Designing a minibinder for an archaeal ArsR-type protein

A tyrosine, with its broad ring and polar tip, sits on a helix of the target near a methionine and a lysine. The target is an archaeal HTH arsR-type domain-containing protein, possibly just one domain of it, and the binder is a helical miniprotein of 84 residues. All structures and binding effects described here come from computer prediction, and none is measured in a laboratory.

Target sequence: MPLEKLFTGSATAKIIDVLWENQKTDLTLTEIANKAGIHYTSLMKALPLLERLGMVTMTRQVGNARLYKINKGDAMVKRLIKLLDELNARLAERKPVKKVIPVPKKISSSIPKSPRPGLEIRRNLDTAVSRISESDQS

Starting binder: SNRRAEVYREVFEEAGVENPEEKAREIAEKGKDDDEHMMGIKKVLEDSGVDFQELFMEAVQKYGDFDTAEEMAEKILKVVRARR

Here is the predicted structure of the unmutated complex.
Amino acid sequence: MPLEKLFTGSATAKIIDVLWENQKTDLTLTEIANKAGIHYTSLMKALPLLERLGMVTMTRQVGNARLYKINKGDAMVKRLIKLLDELNARLAERKPVKKVIPVPKKISSSIPKSPRPGLEIRRNLDTAVSRISESDQS
Amino acid sequence: SNRRAEVYREVFEEAGVENPEEKAREIAEKGKDDDEHMMGIKKVLEDSGVDFQELFMEAVQKYGDFDTAEEMAEKILKVVRARR
């Protein structure tokens, strides 16, 4: 459950993880709650927003049971799936994420934007992630 | 408190549930927390042929999220009354 390892205890993270793990089949709400290890009501509270955002979709109804699947047709969801694939792969390696330590700005042959005297190069450059888990919230 | 039992009773009565007062009181007295209250309400409605998921989803869509079973019941009550 990769997303829940990042957002520990989050019901929404657990729901997304279950839907991501079970991309090839639809599931009833009871099945989702059981697989996620959350109360049915916690799932019910999270579901309306996920549907409104187009992250999960009802695929069919069999009697009173509605079945749901992650919405792979949505552009945001496609990016989320790629993020979760990568996160899961990194967690499976059982090693720290490989760090790329960028060259400190003031050491390179280029002039840093904030030159400092001496060895005050303690600001590590953050890693820029081109893929951002961001969605427009209503 | 009696407020929870009264809101649950109103939901059951408006939804056509048999013995709404008794069922509402049992949920309010026996449920340990809001999750047990919500599941009790779900079971009572579904046993009476009411589509709880449909009411729940409409309640959240129209009246927003909630933290307690009392709030859930209040919002469901608005949905049931608006349909009738």
């Amino acid at each position: 459950m990769p997303l829940e390892k990042l957002f520990t205890g989050s019901a929404t993270a657990k729901i997304i993880d279950v839907l991501w793990e079970n991309q090839k089949t639809d599931l009833t709400l009871t099945e989702i709650a059981n697989k996620a290890g959350i109360h049915y009501t916690s799932l019910m509270k999270a579901l309306p927003l996920l549907e409104r955002l187009g992250m999960v979709t009802m695929t069919r109804q069999v009697g009173n049971a509605r079945l749901y699947k992650i919405n792979k047709g949505d552009a945001m969801v496609k990016r989320l799936i790629k993020l979760l694939d990568e996160l899961n792969a990194r967690l499976a390696e059982r090693k720290p994420v490989k760090k790329v330590i960028p060259v400190p700005k003031k050491i390179s042959s280029s002039i840093p934007k904030s030159p400092r005297p001496g060895l005050e190069i303690r600001r590590n450059l953050d890693t820029a992630v081109s893929r951002i888990s961001e969605s427009d919230q209503s | 408190s009696n407020r929870r039992a009264e809101v649950y009773r109103e939901v059951f009565e408006e939804a056509g549930v048999e013995n709404p007062e008794e069922k509402a009181r049992e949920i309010a007295e026996k449920g340990k927390d809001d999750d047990e209250h919500m599941m009790g309400i779900k079971k009572v409605l579904e046993d009476s042929g009411v589509d709880f998921q449909e009411l729940f989803m409409e309640a959240v869509q129209k009246y927003g999220d909630f933290d307690t079973a009392e709030e859930m019941a209040e919002k469901i009550l608005k949905v049931v009354r608006a349909r009738r």

Every replacement is made in the binder. Each variant is built from and compared with the reference, meaning the best design so far.

1. Problem: Binder Asp35, in helix 3, touches target His39 and hydrogen-bonds to Thr41. Gln53, in helix 4, lies against target Met44 and Arg66 and hydrogen-bonds to Arg66 and Tyr68, while Ala82, in helix 5, has no steady contact. What does Asp35Asn/Gln53Tyr/Ala82Glu do? Solution: The variant is predicted to bind more tightly and becomes the reference. Tyr53 touches target Leu29, Met44 and Arg66 and keeps the bond to Tyr68, Asn35 retains only His39, and Glu82 makes no steady contact. The binder also shifts, bringing its Glu46 against target Asn64 and its Asp65 into a salt bridge with target Lys45. A ring may suit the partly hydrophobic surroundings of position 53, but no single replacement can be credited.

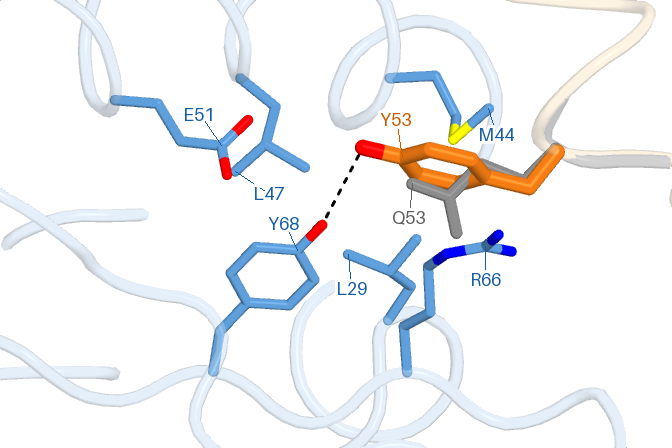
Gln53Tyr among target Leu29, Met44, Leu47, Glu51, Arg66 and Tyr68, with the old binder laid onto the new pose, the old side chain gray, the new one orange and target residues blue. The close-ups each come from a single predicted structure, whose polar contacts are dashed; the text goes by what most predictions agree on, which may be fewer bonds.

2. Problem: Binder Glu10, in helix 1, has no lasting target contact, Met39 in helix 3 rests on target Tyr40, and loop residue Asp51 forms a salt bridge with target Arg66. How does Glu10His/Met39Arg/Asp51Ser fare? Solution: Predicted affinity is far lower, and the binder has no reliable placement. Serine cannot form the salt bridge, and arginine brings charge to a hydrophobic contact, so either might contribute.

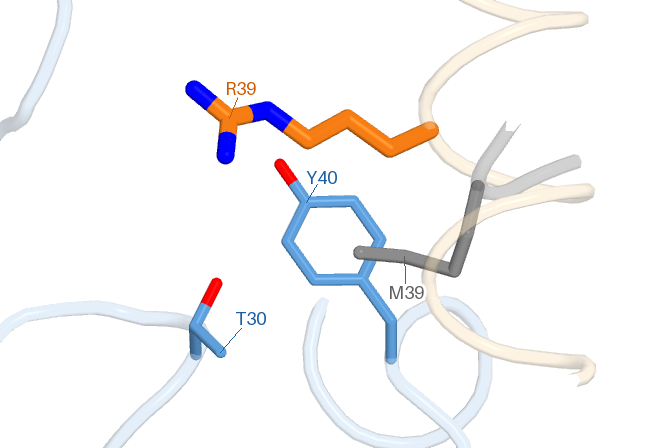
Met39Arg with target Thr30 and Tyr40.

3. Problem: Binder Lys42, also in helix 3, lies against target Tyr40. What follows from Lys42Asp? Solution: The variant is predicted to bind much more weakly, with no trustworthy pose. Lysine offers an aromatic ring a long hydrocarbon stem and a positive tip. Short, negative aspartate offers neither, which probably explains the loss.

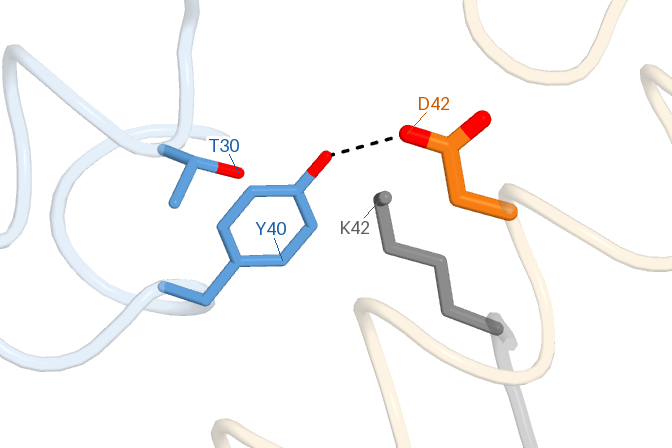
Lys42Asp with target Thr30 and Tyr40.

4. Problem: Binder Phe66, in a loop, leans on target Lys45 and hydrogen-bonds to it through the backbone. What is the effect of Phe66Met? Solution: It is expected to reduce affinity, and the arrangement of the complex becomes uncertain. Methionine has the same backbone groups, so the side chain is the likely cause. A rigid ring may cover the lysine stem and steady the loop better than a flexible chain.

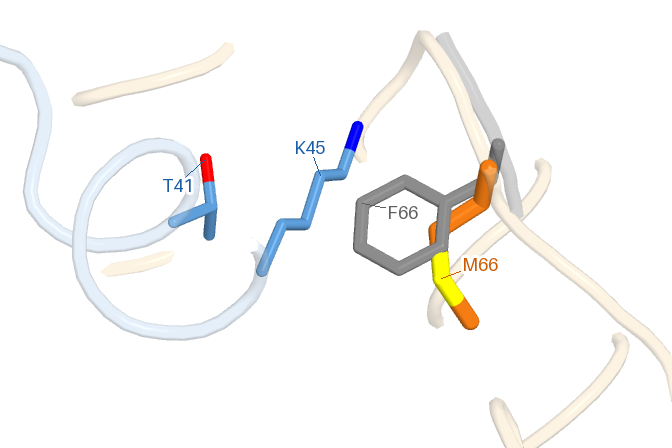
Phe66Met laid onto the earlier pose, with target Thr41 and Lys45.

5. Problem: Binder Tyr53 touches target Leu29, Met44, Arg66 and Tyr68, its helix 4 neighbor Phe56 covers target Thr41 and Met44, and Phe66 holds target Lys45. What happens with Tyr53Val/Phe56Tyr/Phe66Asn? Solution: Predicted affinity falls sharply, and no dependable pose emerges. Two rings disappear and a third gains a hydroxyl that may be hard to accommodate. These possible costs cannot be separated.

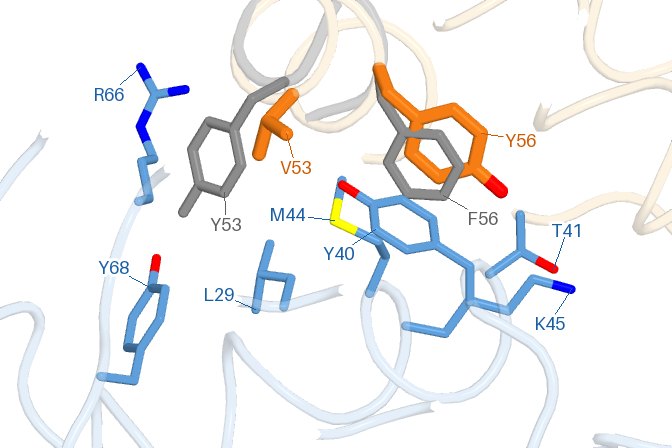
Tyr53Val and Phe56Tyr laid onto the earlier pose, with target Leu29, Tyr40, Thr41, Met44, Lys45, Arg66 and Tyr68.

6. Problem: Binder Asn35 sits against target His39, a loop residue. How does Asn35Leu compare? Solution: The variant is predicted to bind far more weakly and cannot be placed with confidence. Leucine is similar in size but has no hydrogen-bonding side chain, suggesting that this spot beside the histidine favors a polar group.

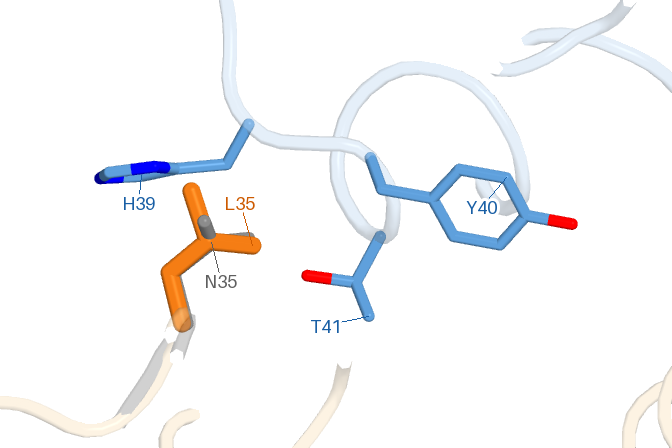
Asn35Leu laid onto the earlier pose, with target His39, Tyr40 and Thr41.

7. Problem: Binder Asp51 pairs with Arg66 on a target strand. What does Asp51Gln change? Solution: It is expected to reduce affinity greatly, leaving the pose unresolved. Glutamine is polar but neutral, and it is longer. The lost salt bridge is the simplest explanation, and would also fit the earlier variant carrying serine here.

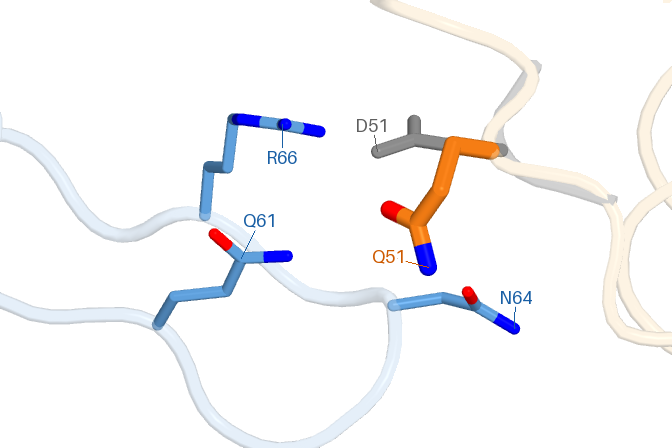
Asp51Gln laid onto the earlier pose, with target Gln61, Asn64 and Arg66.

8. Problem: Binder Phe52, in helix 4, only grazes target Tyr40. What comes of adding a hydroxyl through Phe52Tyr? Solution: Predicted affinity is higher, and this variant becomes the reference. Tyr52 makes the same marginal contact, so its contacts do not explain the gain.

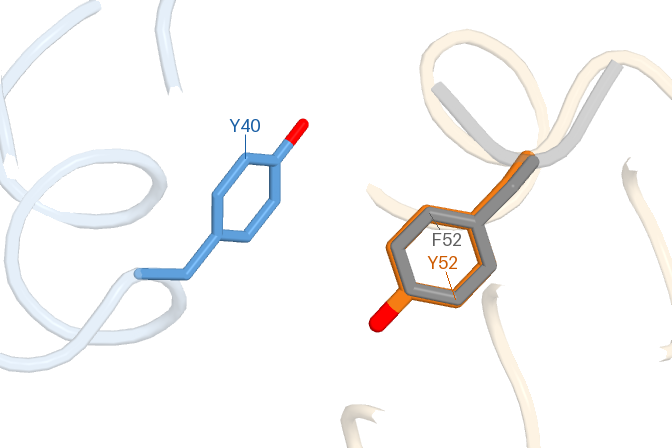
Phe52Tyr with target Tyr40.

9. Problem: Binder Phe56 lies over target Thr41 and Met44. How does Phe56Leu perform? Solution: The variant is predicted to bind much more weakly, and its position on the target is uncertain. Leucine remains hydrophobic but is smaller and lacks a flat face, so it may leave this part of the target helix poorly covered.

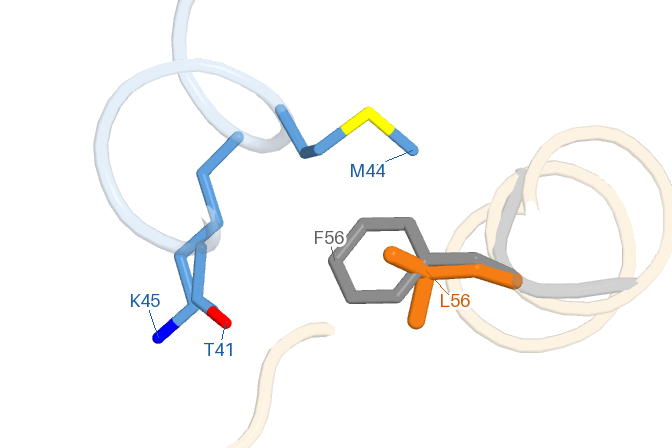
Phe56Leu laid onto the earlier pose, with target Thr41, Met44 and Lys45.

10. Problem: Binder Asp65, in the loop beside Phe66, touches target Lys45 and forms a salt bridge with it. What does Asp65Ala do? Solution: A large drop in affinity is predicted, with no reliable pose. Alanine removes the carboxylate, probably depriving the lysine of its charge partner and perhaps loosening the binder loop.

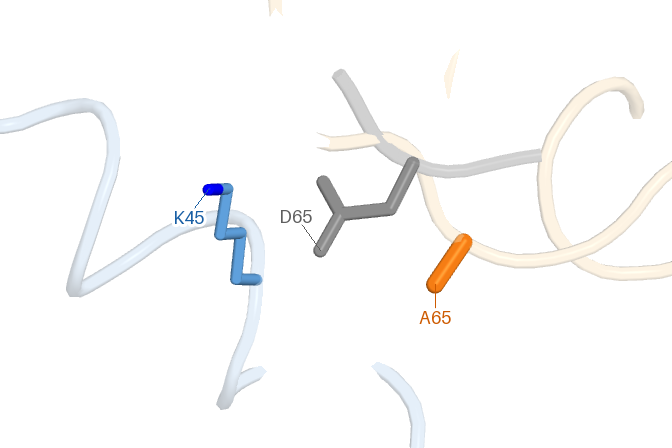
Asp65Ala with target Lys45.

11. Problem: Binder Phe56 still contacts target Thr41 and Met44. What is the result of Phe56Ile? Solution: Predicted affinity is far lower, and the binder finds no convincing position. Isoleucine branches close to the backbone and reaches less far than phenylalanine. Together with the leucine result, this suggests that hydrophobicity needs the right size and shape here.

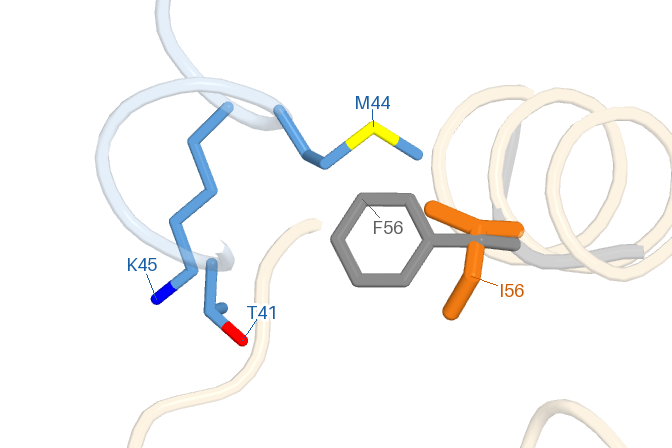
Phe56Ile laid onto the earlier pose, with target Thr41, Met44 and Lys45.

12. Problem: In the present reference, binder Asn35 both touches and hydrogen-bonds to target His39. Glu46, in helix 3, meets target Asn64, and Asp51 pairs with target Arg66. How does Asn35Asp/Glu46Asp/Asp51Pro fare? Solution: The combination is expected to reduce affinity severely, and the pose is ill-defined. Proline removes the charge at 51 and constrains the loop, a plausible cause given the glutamine result. The shorter side chain at 46 and the return to aspartate at 35 cannot be judged individually.

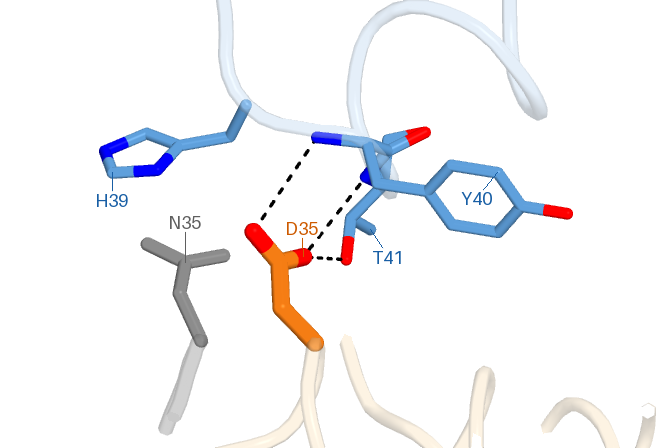
Asn35Asp with target His39, Tyr40 and Thr41.

13. Problem: Binder Lys42 rests on target Tyr40. In helix 4, Met57 touches target Met44, Leu47 and Pro48, while Val60 has no steady contact. What happens with Lys42Asp/Met57Ser/Val60Tyr? Solution: The variant is predicted to bind far more weakly, without a credible pose. Lys42Asp alone already has such an effect, and small, polar serine probably leaves a hydrophobic patch uncovered. The result says little about tyrosine at 60.

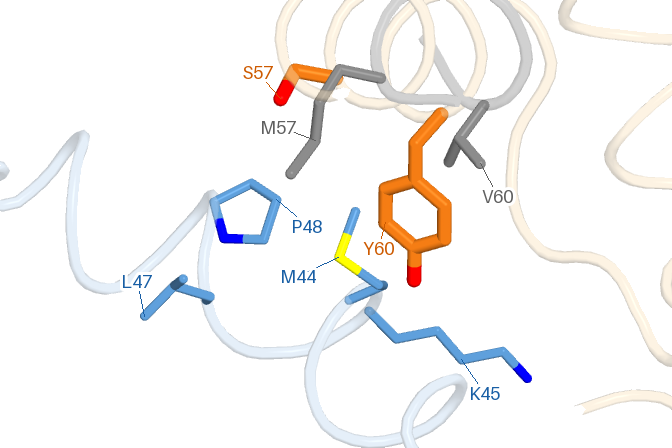
Met57Ser and Val60Tyr with target Met44, Lys45, Leu47 and Pro48.

14. Problem: Binder Asn35 hydrogen-bonds to target His39, Met38 in helix 3 touches target Thr41, and Met57 meets target Met44, Leu47 and Pro48. What follows from Asn35Glu/Met38Phe/Met57Glu? Solution: Predicted affinity drops steeply, and no placement is reliable. Glutamate at 57 would put a charge against three nonpolar side chains, a likely penalty, though the larger residues at 35 and 38 may share responsibility.

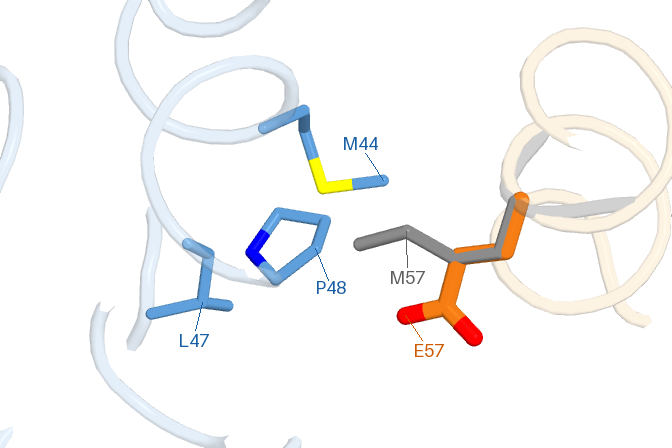
Met57Glu laid onto the earlier pose, with target Met44, Leu47 and Pro48.

15. Problem: Binder Val60 makes no lasting contact in the reference. What does Val60Tyr do on its own? Solution: It is expected to enhance affinity greatly, and the variant becomes the reference. Tyr60 lies against target Lys45 and Pro48, its ring apparently spanning a gap that valine cannot. The gain comes although binder Tyr53 loses a hydrogen bond it had made to target Glu51. In variant 13, the accompanying replacements presumably masked any benefit.

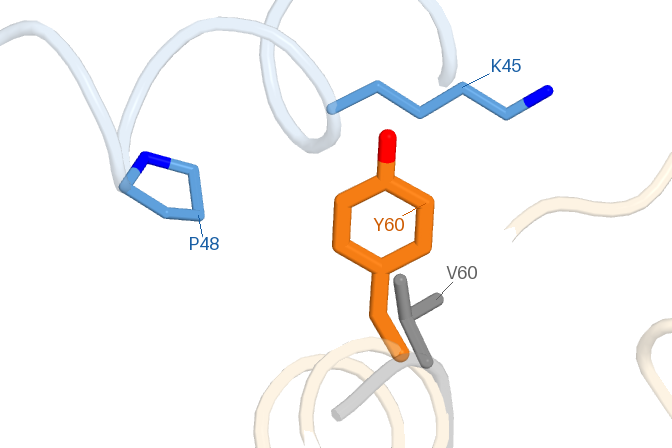
Val60Tyr with target Lys45 and Pro48.

16. Problem: Binder Met39 contacts target Tyr40, and Tyr60 covers target Lys45 and Pro48. Phe66 now touches target Thr41 as well as Lys45, keeping its backbone hydrogen bond. How does Met39Leu/Tyr60Gln/Phe66Glu compare? Solution: The variant is predicted to bind much more weakly, with its pose in doubt. Both rings around the target lysine are gone, and a possible new charge pair seems not to compensate. The share due to Leu39 is unknown.

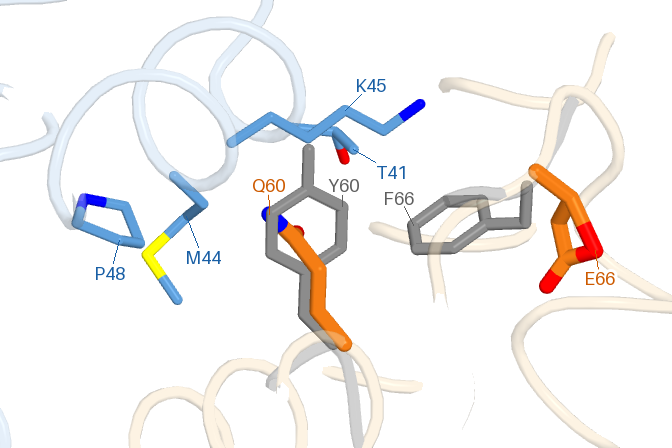
Tyr60Gln and Phe66Glu laid onto the earlier pose, with target Thr41, Met44, Lys45 and Pro48.

17. Problem: Binder Phe56 remains against target Thr41 and Met44. What is the effect of Phe56Lys? Solution: Affinity is predicted to be far lower, and no firm pose results. Like leucine and isoleucine, lysine lacks the ring that seems to fit here. It also brings a positive charge near target Lys45, which may add to the cost.

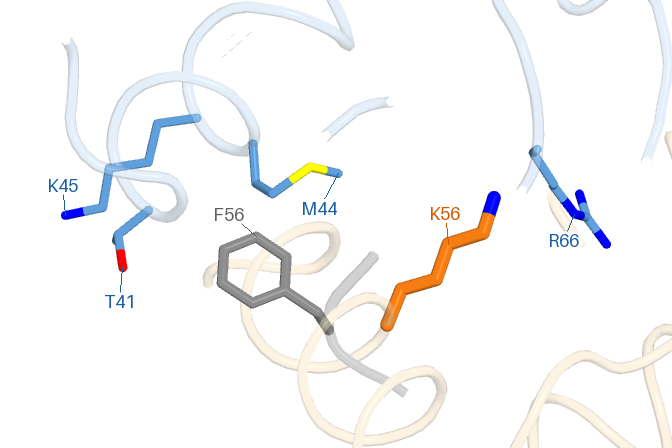
Phe56Lys with target Thr41, Met44, Lys45 and Arg66.

18. Problem: Binder Met39 touches target Tyr40, Asp51 pairs with target Arg66, and Tyr60 rests on target Lys45 and Pro48. What comes of Met39Ser/Asp51Trp/Tyr60Val? Solution: These replacements are expected to reduce affinity substantially, and the binder cannot be reliably positioned. The variant gives up the salt bridge and the ring at 60, each supported by a single replacement earlier. Serine may also be too short to reach target Tyr40.

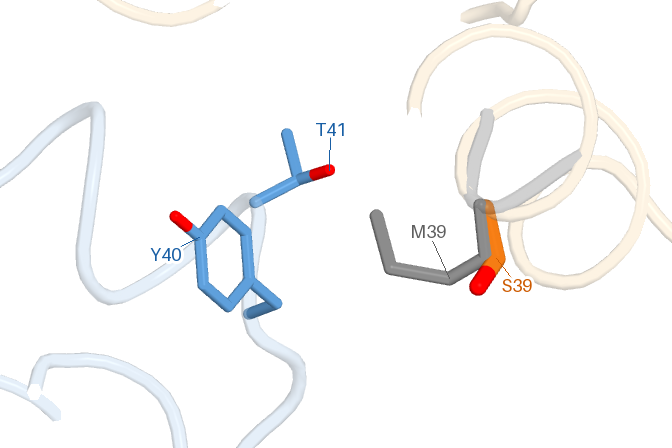
Met39Ser laid onto the earlier pose, with target Tyr40 and Thr41.

The best design is variant 15, which carries Asp35Asn/Phe52Tyr/Gln53Tyr/Val60Tyr/Ala82Glu. It has a confidently modelled interface and is predicted to bind far more tightly than the starting binder.

Final binder: SNRRAEVYREVFEEAGVENPEEKAREIAEKGKDDNEHMMGIKKVLEDSGVDYYELFMEAYQKYGDFDTAEEMAEKILKVVRERR

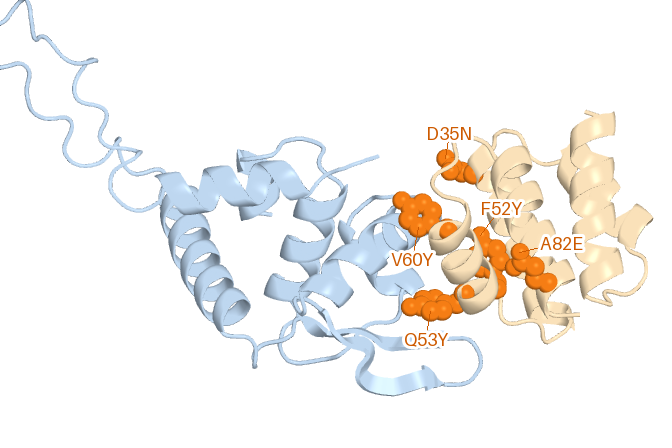
The final complex, with the target pale blue, the binder pale orange and side chains that differ from the start as orange spheres.

The predictions favor a binder that covers the target's helical surface with rings. Single replacements support binder Phe56 over target Thr41 and Met44, Tyr60 over Lys45 and Pro48, and Phe66 against Thr41 and Lys45. Binder Tyr53, which touches target Leu29, Met44 and Arg66 and hydrogen-bonds to Tyr68, and Met57, against target Met44, Leu47 and Pro48, extend this layer, although neither is tested alone. Tyrosine is also preferred to phenylalanine at binder position 52, for reasons that remain unclear.

Around these rings, the predictions favor acids facing the target's positive charges: binder Asp51 with target Arg66, which also pairs with binder Glu54 in the final model, and binder Asp65 with target Lys45. In helix 3 they favor the long Lys42 against target Tyr40 and a small polar residue at 35 beside target His39. Binder Met38, Met39 and Glu46 add contacts whose individual importance is untested. The changes to avoid, according to the predictions, are removing the rings at 56, 60 or 66, neutralizing Asp51 or Asp65, and placing aspartate at 42 or leucine at 35.